# Substitutions in an antibody against a Bacteroidota nucleotidyltransferase domain-containing protein

The target is a nucleotidyltransferase domain-containing protein from Bacteroidota. Its site combines hydrophobic side chains on strands and loops with charged residues on the surrounding loops.

Target sequence: MRDLILDKKHIDALCQEHKVENLYLFGSVLSENYNDSSDIDILVKFSPMDLYDYFDNYLSLKDALSQYFGKEVDLVEVQALKNPILIQSINTNKYQIYGRKNPEILV

Starting antibody Fv: VH: QITLKESGPTLVKPTQTLTLTCTFSGFSLDTVAVSISWIRQPPGKALEWLASIDPFDDKSYNPSLKSRLTVTKDTSKNQVVLTMTNMDPVDTATYYCARARLKTFYYWGQGTLVTVSS VL: DIQMTQSPSSLSTSVGDRVTITCRASQDITDKLAWYQQKPGKAPKLLIHDASTLHSGVASRFSGSGSGTDFTFTISSLQPEDVATYFCQQAIPYSLTFGQGTKLEIK

Predicted complex (target, then binder):
Amino acid sequence: MRDLILDKKHIDALCQEHKVENLYLFGSVLSENYNDSSDIDILVKFSPMDLYDYFDNYLSLKDALSQYFGKEVDLVEVQALKNPILIQSINTNKYQIYGRKNPEILV
Amino acid sequence: QITLKESGPTLVKPTQTLTLTCTFSGFSLDTVAVSISWIRQPPGKALEWLASIDPFDDKSYNPSLKSRLTVTKDTSKNQVVLTMTNMDPVDTATYYCARARLKTFYYWGQGTLVTVSS
Amino acid sequence: DIQMTQSPSSLSTSVGDRVTITCRASQDITDKLAWYQQKPGKAPKLLIHDASTLHSGVASRFSGSGSGTDFTFTISSLQPEDVATYFCQQAIPYSLTFGQGTKLEIK
């Protein structure tokens, strides 16, 4: 298993630049069996922004995170989560890397 | 190879403050989803979680002991420090530091016995 | 806080016997439960995580099952080196709690 190292200052800068309110890792990246072939699953909640900027901001953040991690990032938006089984899985197996601690963000 | 080792005084007088240092190697505390915790075990009794600290300085404490505990880290030295105030003989225990991932403890130090007596 | 209650508190049995230890959580913890072995004078050793997943390098005679509130740990054929105290640990809320332990002895 390979350890994933994060530079907090770099993550903070990326999140501030992209109007991120909260950022989380979830899925296999958090397990002891994580390997180099796995994608990195990331959950994002954005602060309010101009609707015209939203999609470009999402793609820019996804690209920046993929470049930072050196591998494919699956960037999921909080408001896009509809499946209650997936929501429960993420809530019990997520790790916050940016933003104010708020345990009820997905409820 | 991941190792953790506890260091600090083995004898403390009542009312004194205990300071224990966990020195670890084989990983960085900047590692995702990894935390260092302090756990104690009185002789012949159950384990009791005391405090945890993670790479984003998120700290958590056992609620029954929170007013007495402080956990800090020094990532440049690969150390985590526990401070526990107002020690009492009932606090006599073996103190462990342990590495967790998602709150499961995969690696433990050997432990250090701290005796609190006059 | 989630209370973890183990049964029995002690057990004396023979080499080759099947050993069963139970752990009950005061509320639903899904499968977020670990089992540890502790030999006298030694630090605990992880045996099982996520209720039923055997940790790397742990002998196959150890197993775990359950979810929700009721969990079982089994040694299929007791060996002399298995003399130890066994305890469970819930891994879901911020306040981590351990079972009180089950002391296992050979008759």

Numbering runs sequentially along each chain rather than following an antibody scheme. All structures and outcomes here are computed, and none is measured.

## 1. Heavy Phe56Val

Heavy Phe56, in CDR-H2, rests against target Leu6, Lys8, Tyr95 and Ile97. The substitution is predicted to be strongly unfavorable. No reliable complex emerges, perhaps because valine, in these surroundings, cannot cover the largely nonpolar patch beneath the ring.

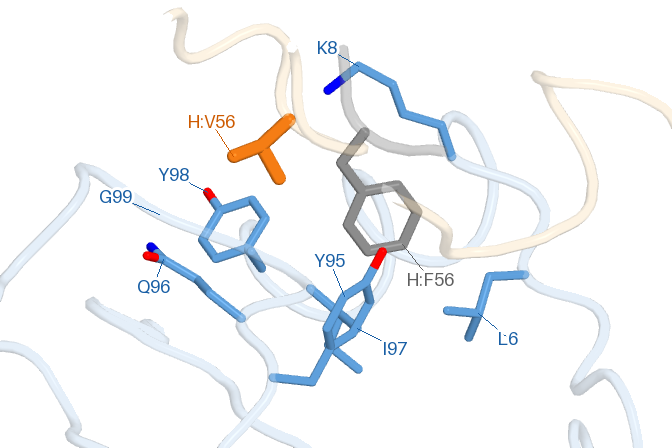
Heavy Phe56Val near target Leu6, Lys8, Tyr95 and Ile97, with the old side chain gray, the new one orange and target residues blue. The close-ups each come from a single predicted structure, whose polar contacts are dashed; a bond that most other predictions lack is treated as absent in the text.

## 2. Heavy Leu102Met

Heavy Leu102, in CDR-H3, touches target Leu30. The predicted consequence for complex formation is a gain, and the substitution is carried forward. Methionine keeps that contact and adds target Asn93, probably because its unbranched chain reaches farther while remaining hydrophobic.

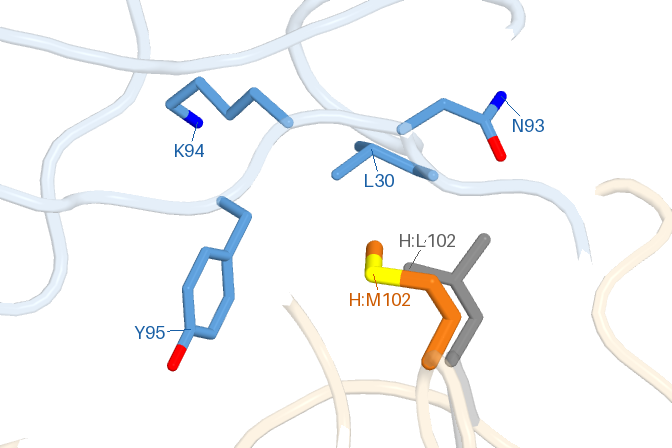
Heavy Leu102Met beside target Leu30 and Asn93.

## 3. Heavy Asp30Glu + heavy Ala33Pro + light Tyr94Asp

Heavy Asp30 shares a backbone hydrogen bond with target Leu6, heavy Ala33 touches target Tyr95, and light Tyr94 meets target Pro103. With these substitutions, the modelled complex seems far more loosely bound. Its arrangement is uncertain. Proline could distort CDR-H1, but the three effects cannot be separated.

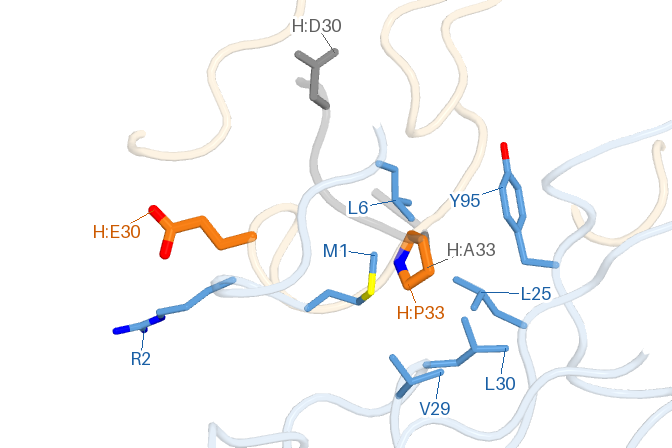
Heavy Asp30Glu + Ala33Pro near target Leu6, Leu30 and Tyr95.

## 4. Heavy Phe56Leu + Asp58Gln + Arg99Gln

Heavy Phe56 covers the patch around target Tyr95, while heavy Asp58 and Arg99 form salt bridges with target Lys101 and Glu32, respectively. The prediction is strongly unfavorable, with no dependable placement of the antibody. Removing a ring and two charges together plausibly costs too much.

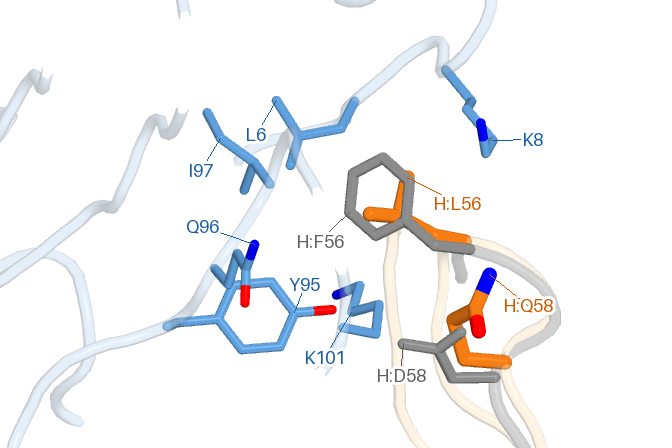
Heavy Phe56Leu + Asp58Gln, overlaid on the earlier design's pose, near target Tyr95, Ile97 and Lys101.

## 5. Heavy Ala33Thr

The methyl group of heavy Ala33 lies against target Tyr95. The computed effect on binding is a loss. Threonine adds target Leu30, and new hydrogen bonds join heavy Arg101 to the target Val29 backbone and light His49 and His55 to target Glu32. However, heavy Asp30, Arg99 and Arg101 lose their respective contacts with target Leu6, Glu32 and Ser31. The branched side chain may displace the surrounding loops.

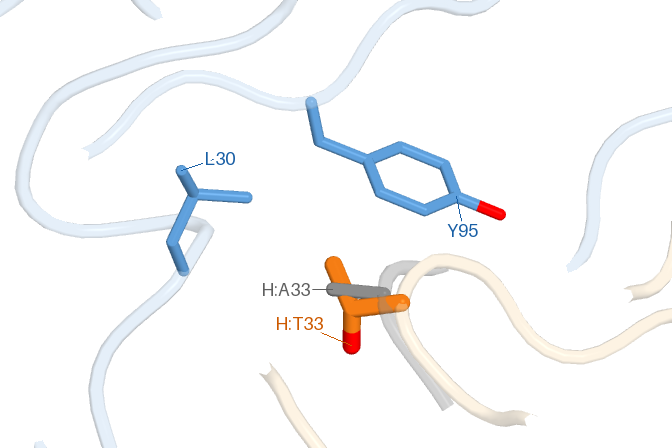
Heavy Ala33Thr beside target Leu30 and Tyr95.

## 6. Heavy Asp30Thr + Arg101Asp + Tyr107Ser

Heavy Asp30 bonds to the target Leu6 backbone, heavy Arg101 pairs with target Asp3 and Glu32, and heavy Tyr107 grazes that same glutamate. With these changes, much looser binding is predicted, and no credible complex forms. An aspartate facing two target acids suggests repulsion, although it is not tested alone.

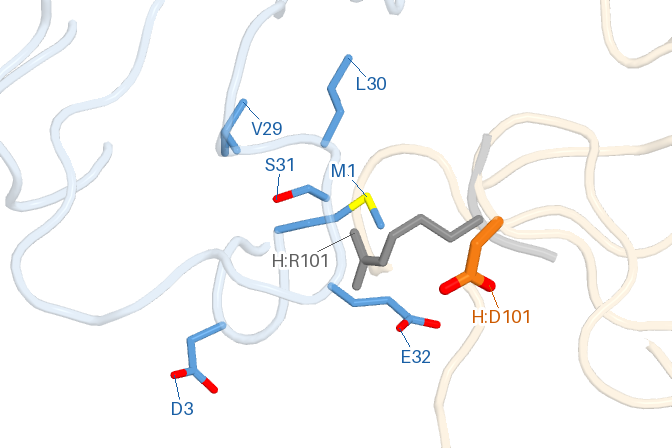
Heavy Arg101Asp near target Asp3, Ser31 and Glu32.

## 7. Heavy Asp58Glu

Heavy Asp58 forms a salt bridge with target Lys101. Lengthening it is computed to be highly unfavorable, leaving the antibody without a settled position. Since the charge is preserved, the extra methylene may fit poorly, but the contacts do not explain so large a loss.

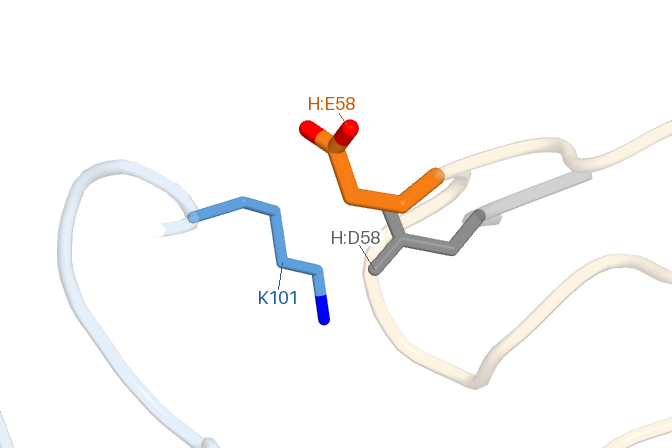
Heavy Asp58Glu beside target Lys101.

## 8. Heavy Ala33Lys

Heavy Ala33 sits against target Tyr95. The predicted consequence of placing lysine here is a large loss, with no trustworthy structure. Together with the threonine result, this suggests a space suited to a small, nonpolar side chain.

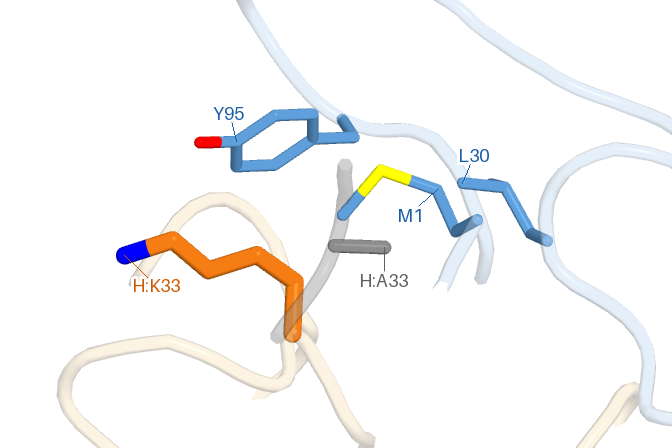
Heavy Ala33Lys near target Met1, Leu30 and Tyr95.

## 9. Heavy Asp30Leu + Arg101Leu + Tyr107Arg

Heavy Asp30 bonds to target Leu6, heavy Arg101 bridges target Asp3 and Glu32, and heavy Tyr107 brushes the latter. With this combination, the modelled complex seems more loosely bound.

Heavy Leu30 keeps the backbone bond and adds target Ile5, heavy Leu101 touches target Leu30 and Ser31, and heavy Arg107 finds no lasting partner. Light His55 gains a hydrogen bond to target Glu32, but the salt bridges from heavy positions 99 and 101 disappear, and heavy Phe56 leaves target Tyr95. The new packing probably cannot repay these losses.

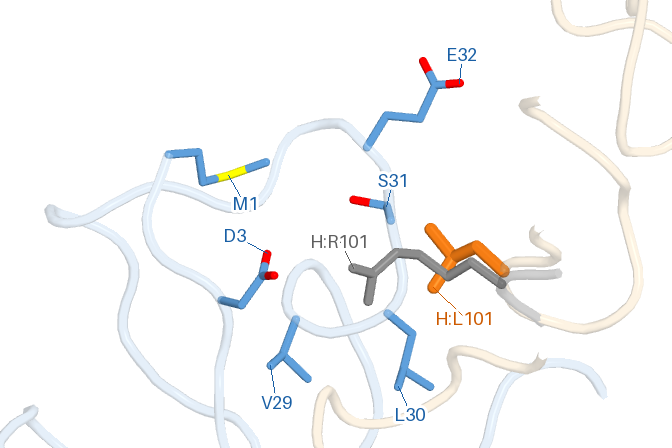
Heavy Arg101Leu near target Asp3, Leu30, Ser31 and Glu32.

## 10. Heavy Phe27Ile

Heavy Phe27, in CDR-H1, makes only glancing contact with target Asp3. Isoleucine is predicted to be strongly unfavorable and yields no reliable complex. So marginal a contact cannot explain this; the ring may instead support the loop's shape.

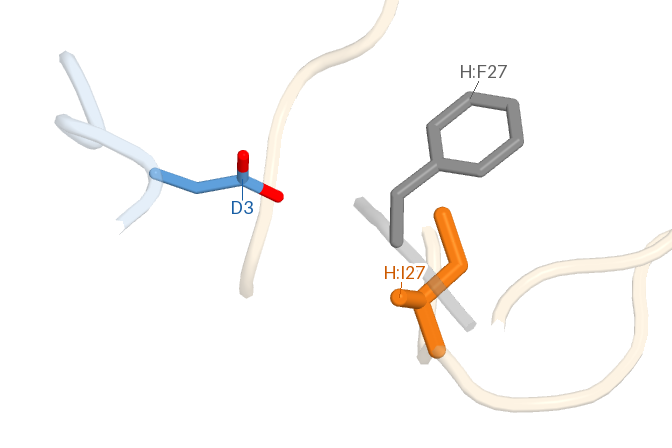
Heavy Phe27Ile, overlaid on the earlier design's pose, near target Asp3.

## 11. Heavy Phe27Trp

Heavy Phe27, at the edge of target Asp3, now receives a larger ring. The computed consequence is essentially no difference, so phenylalanine stays. Tryptophan makes the same faint contact, although the backbone bond between heavy Asp30 and target Leu6 is lost. Either aromatic residue may provide support that isoleucine cannot.

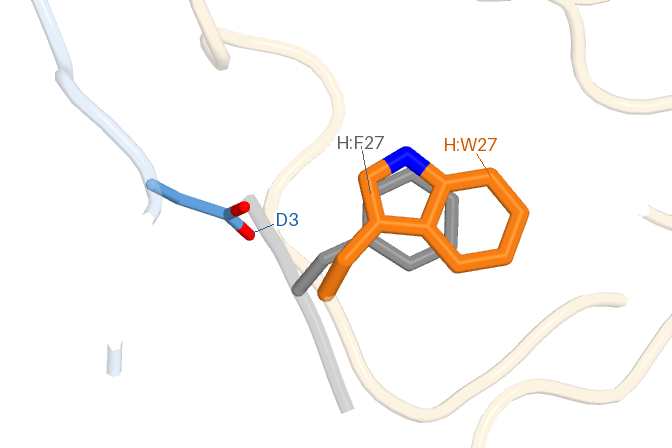
Heavy Phe27Trp near target Asp3.

## 12. Heavy Tyr106Arg

Heavy Tyr106, in CDR-H3, lies against target Glu32. With arginine, the complex is predicted to be less tightly bound. The new residue retains the contact and forms a salt bridge, but heavy Arg99 loses its own bridge to that glutamate. The arginines may be competing for one partner.

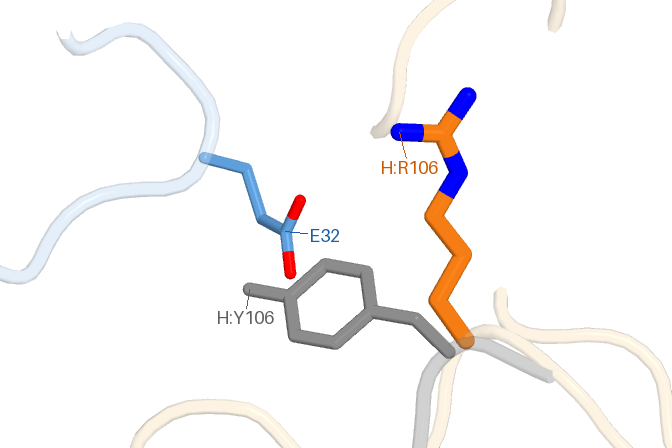
Heavy Tyr106Arg beside target Glu32.

## 13. Heavy Pro55Met

Heavy Pro55, in CDR-H2, scarcely reaches target Tyr95. The substitution is predicted to be favorable and joins heavy Leu102Met in the best design so far. Methionine settles against target Leu6. Its length probably improves hydrophobic contact, and removing proline may also relax the loop.

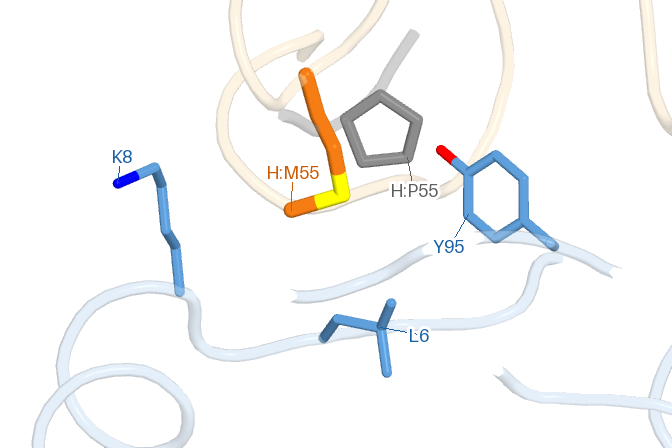
Heavy Pro55Met near target Leu6, Lys8 and Tyr95.

## 14. Heavy Asp58Thr

Heavy Asp58 both touches target Lys101 and pairs with its charge. The modelled effect on complex formation is a loss. Threonine preserves the touch without the salt bridge. Taken with the glutamate variant, this suggests that both charge and length matter.

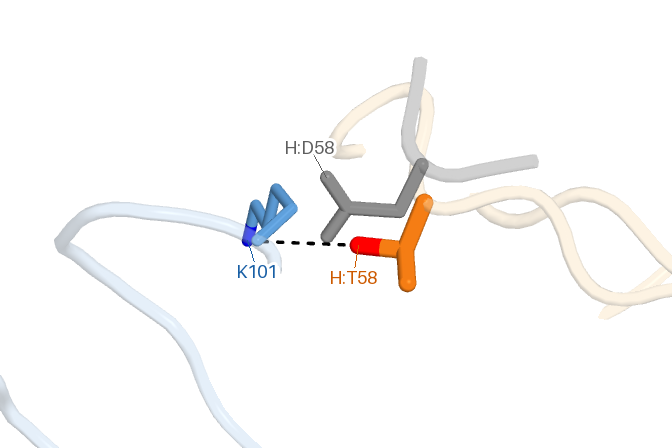
Heavy Asp58Thr beside target Lys101.

## 15. Heavy Phe56Val + heavy Ser60Gln + light Thr30Tyr

Heavy Phe56 now contacts target Lys8, Tyr95 and Ile97, heavy Ser60 has no consistent partner, and light Thr30 skims target Gln88 and Thr92. With these substitutions, the modelled complex seems more tightly bound, and all three are carried forward.

Heavy Val56 lies along target Gln96, Ile97 and Tyr98, heavy Gln60 grazes target Lys101, and light Tyr30 rests on target Gln88. Heavy Asp30 and Val34 gain backbone hydrogen bonds to target Lys8 and Tyr95, respectively. Heavy Asp54 loses its hydrogen bond to target Tyr95, while light Lys32 and Tyr94 leave target Thr92 and Pro103.

The same valine fares badly in variant 1, so context matters. Heavy Met55 now covers the patch that phenylalanine originally occupied, perhaps freeing valine to meet the strand. No single substitution can take the credit.

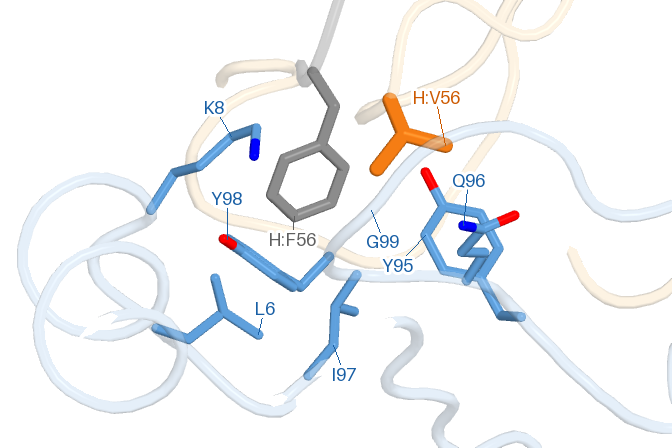
Heavy Phe56Val near target Tyr95, Gln96, Ile97 and Tyr98.

## 16. Heavy Asp30Glu + Val32Lys + Met55Phe

Heavy Asp30 bonds to target Lys8, heavy Val32 touches target Asp3, and heavy Met55 contacts target Leu6, Lys8, Tyr95 and Ile97. The combination is predicted to be strongly unfavorable, leaving no well-defined complex. All three side chains grow, which may crowd a closely fitted surface.

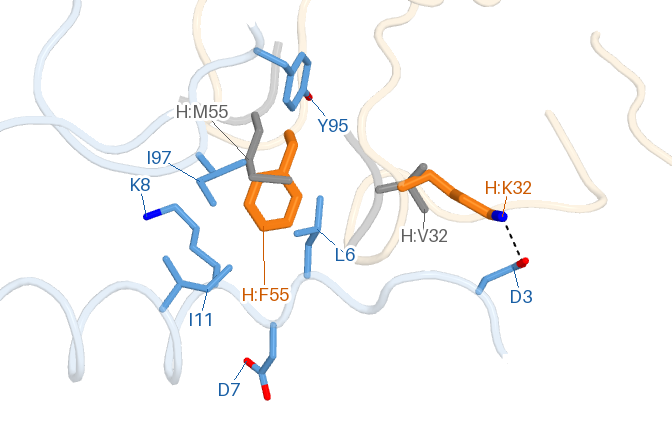
Heavy Val32Lys + Met55Phe near target Asp3, Leu6, Lys8 and Tyr95.

## The resulting design and what the target favors

Variant 15 is the best overall, with a confidently modelled interface and much better predicted binding than the start. It carries heavy Pro55Met + Phe56Val + Ser60Gln + Leu102Met and light Thr30Tyr.

Final sequence: VH: QITLKESGPTLVKPTQTLTLTCTFSGFSLDTVAVSISWIRQPPGKALEWLASIDMVDDKQYNPSLKSRLTVTKDTSKNQVVLTMTNMDPVDTATYYCARARMKTFYYWGQGTLVTVSS VL: DIQMTQSPSSLSTSVGDRVTITCRASQDIYDKLAWYQQKPGKAPKLLIHDASTLHSGVASRFSGSGSGTDFTFTISSLQPEDVATYFCQQAIPYSLTFGQGTKLEIK

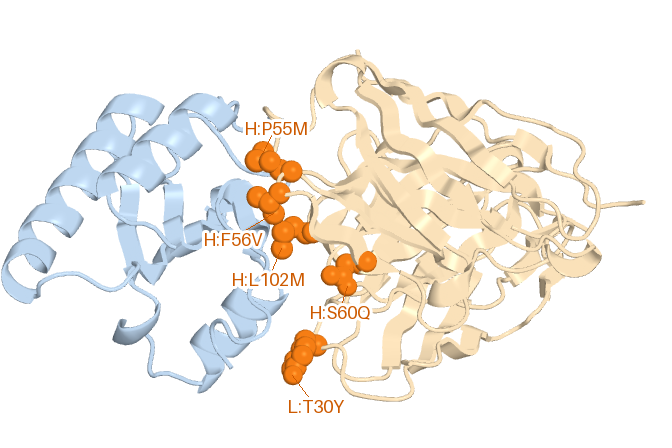
The final complex, with the target pale blue, the antibody pale orange and side chains that differ from the start as orange spheres.

The predictions favor flexible hydrophobic side chains at two places: heavy Met55 against target Leu6, Tyr95 and Ile97, and heavy Met102 against target Leu30 and Asn93. Valine at heavy 56 is favored only in the company of heavy Met55, heavy Gln60 and light Tyr30.

They also favor matched charges, with a short acid at heavy 58 for target Lys101 and arginines at heavy 99 and 101 for target Asp3. Light His49 and His55 supply hydrogen bonds to target Glu32. CDR-H1 contributes backbone hydrogen bonds and appears to need a small residue at heavy 33 and an aromatic one at heavy 27.

The predictions argue against enlarging heavy Ala33, lengthening or neutralizing heavy Asp58, removing the ring at heavy 27, or adding an arginine at heavy 106. Replacing heavy Arg99 or Arg101 also looks costly, though that evidence comes only from combined substitutions.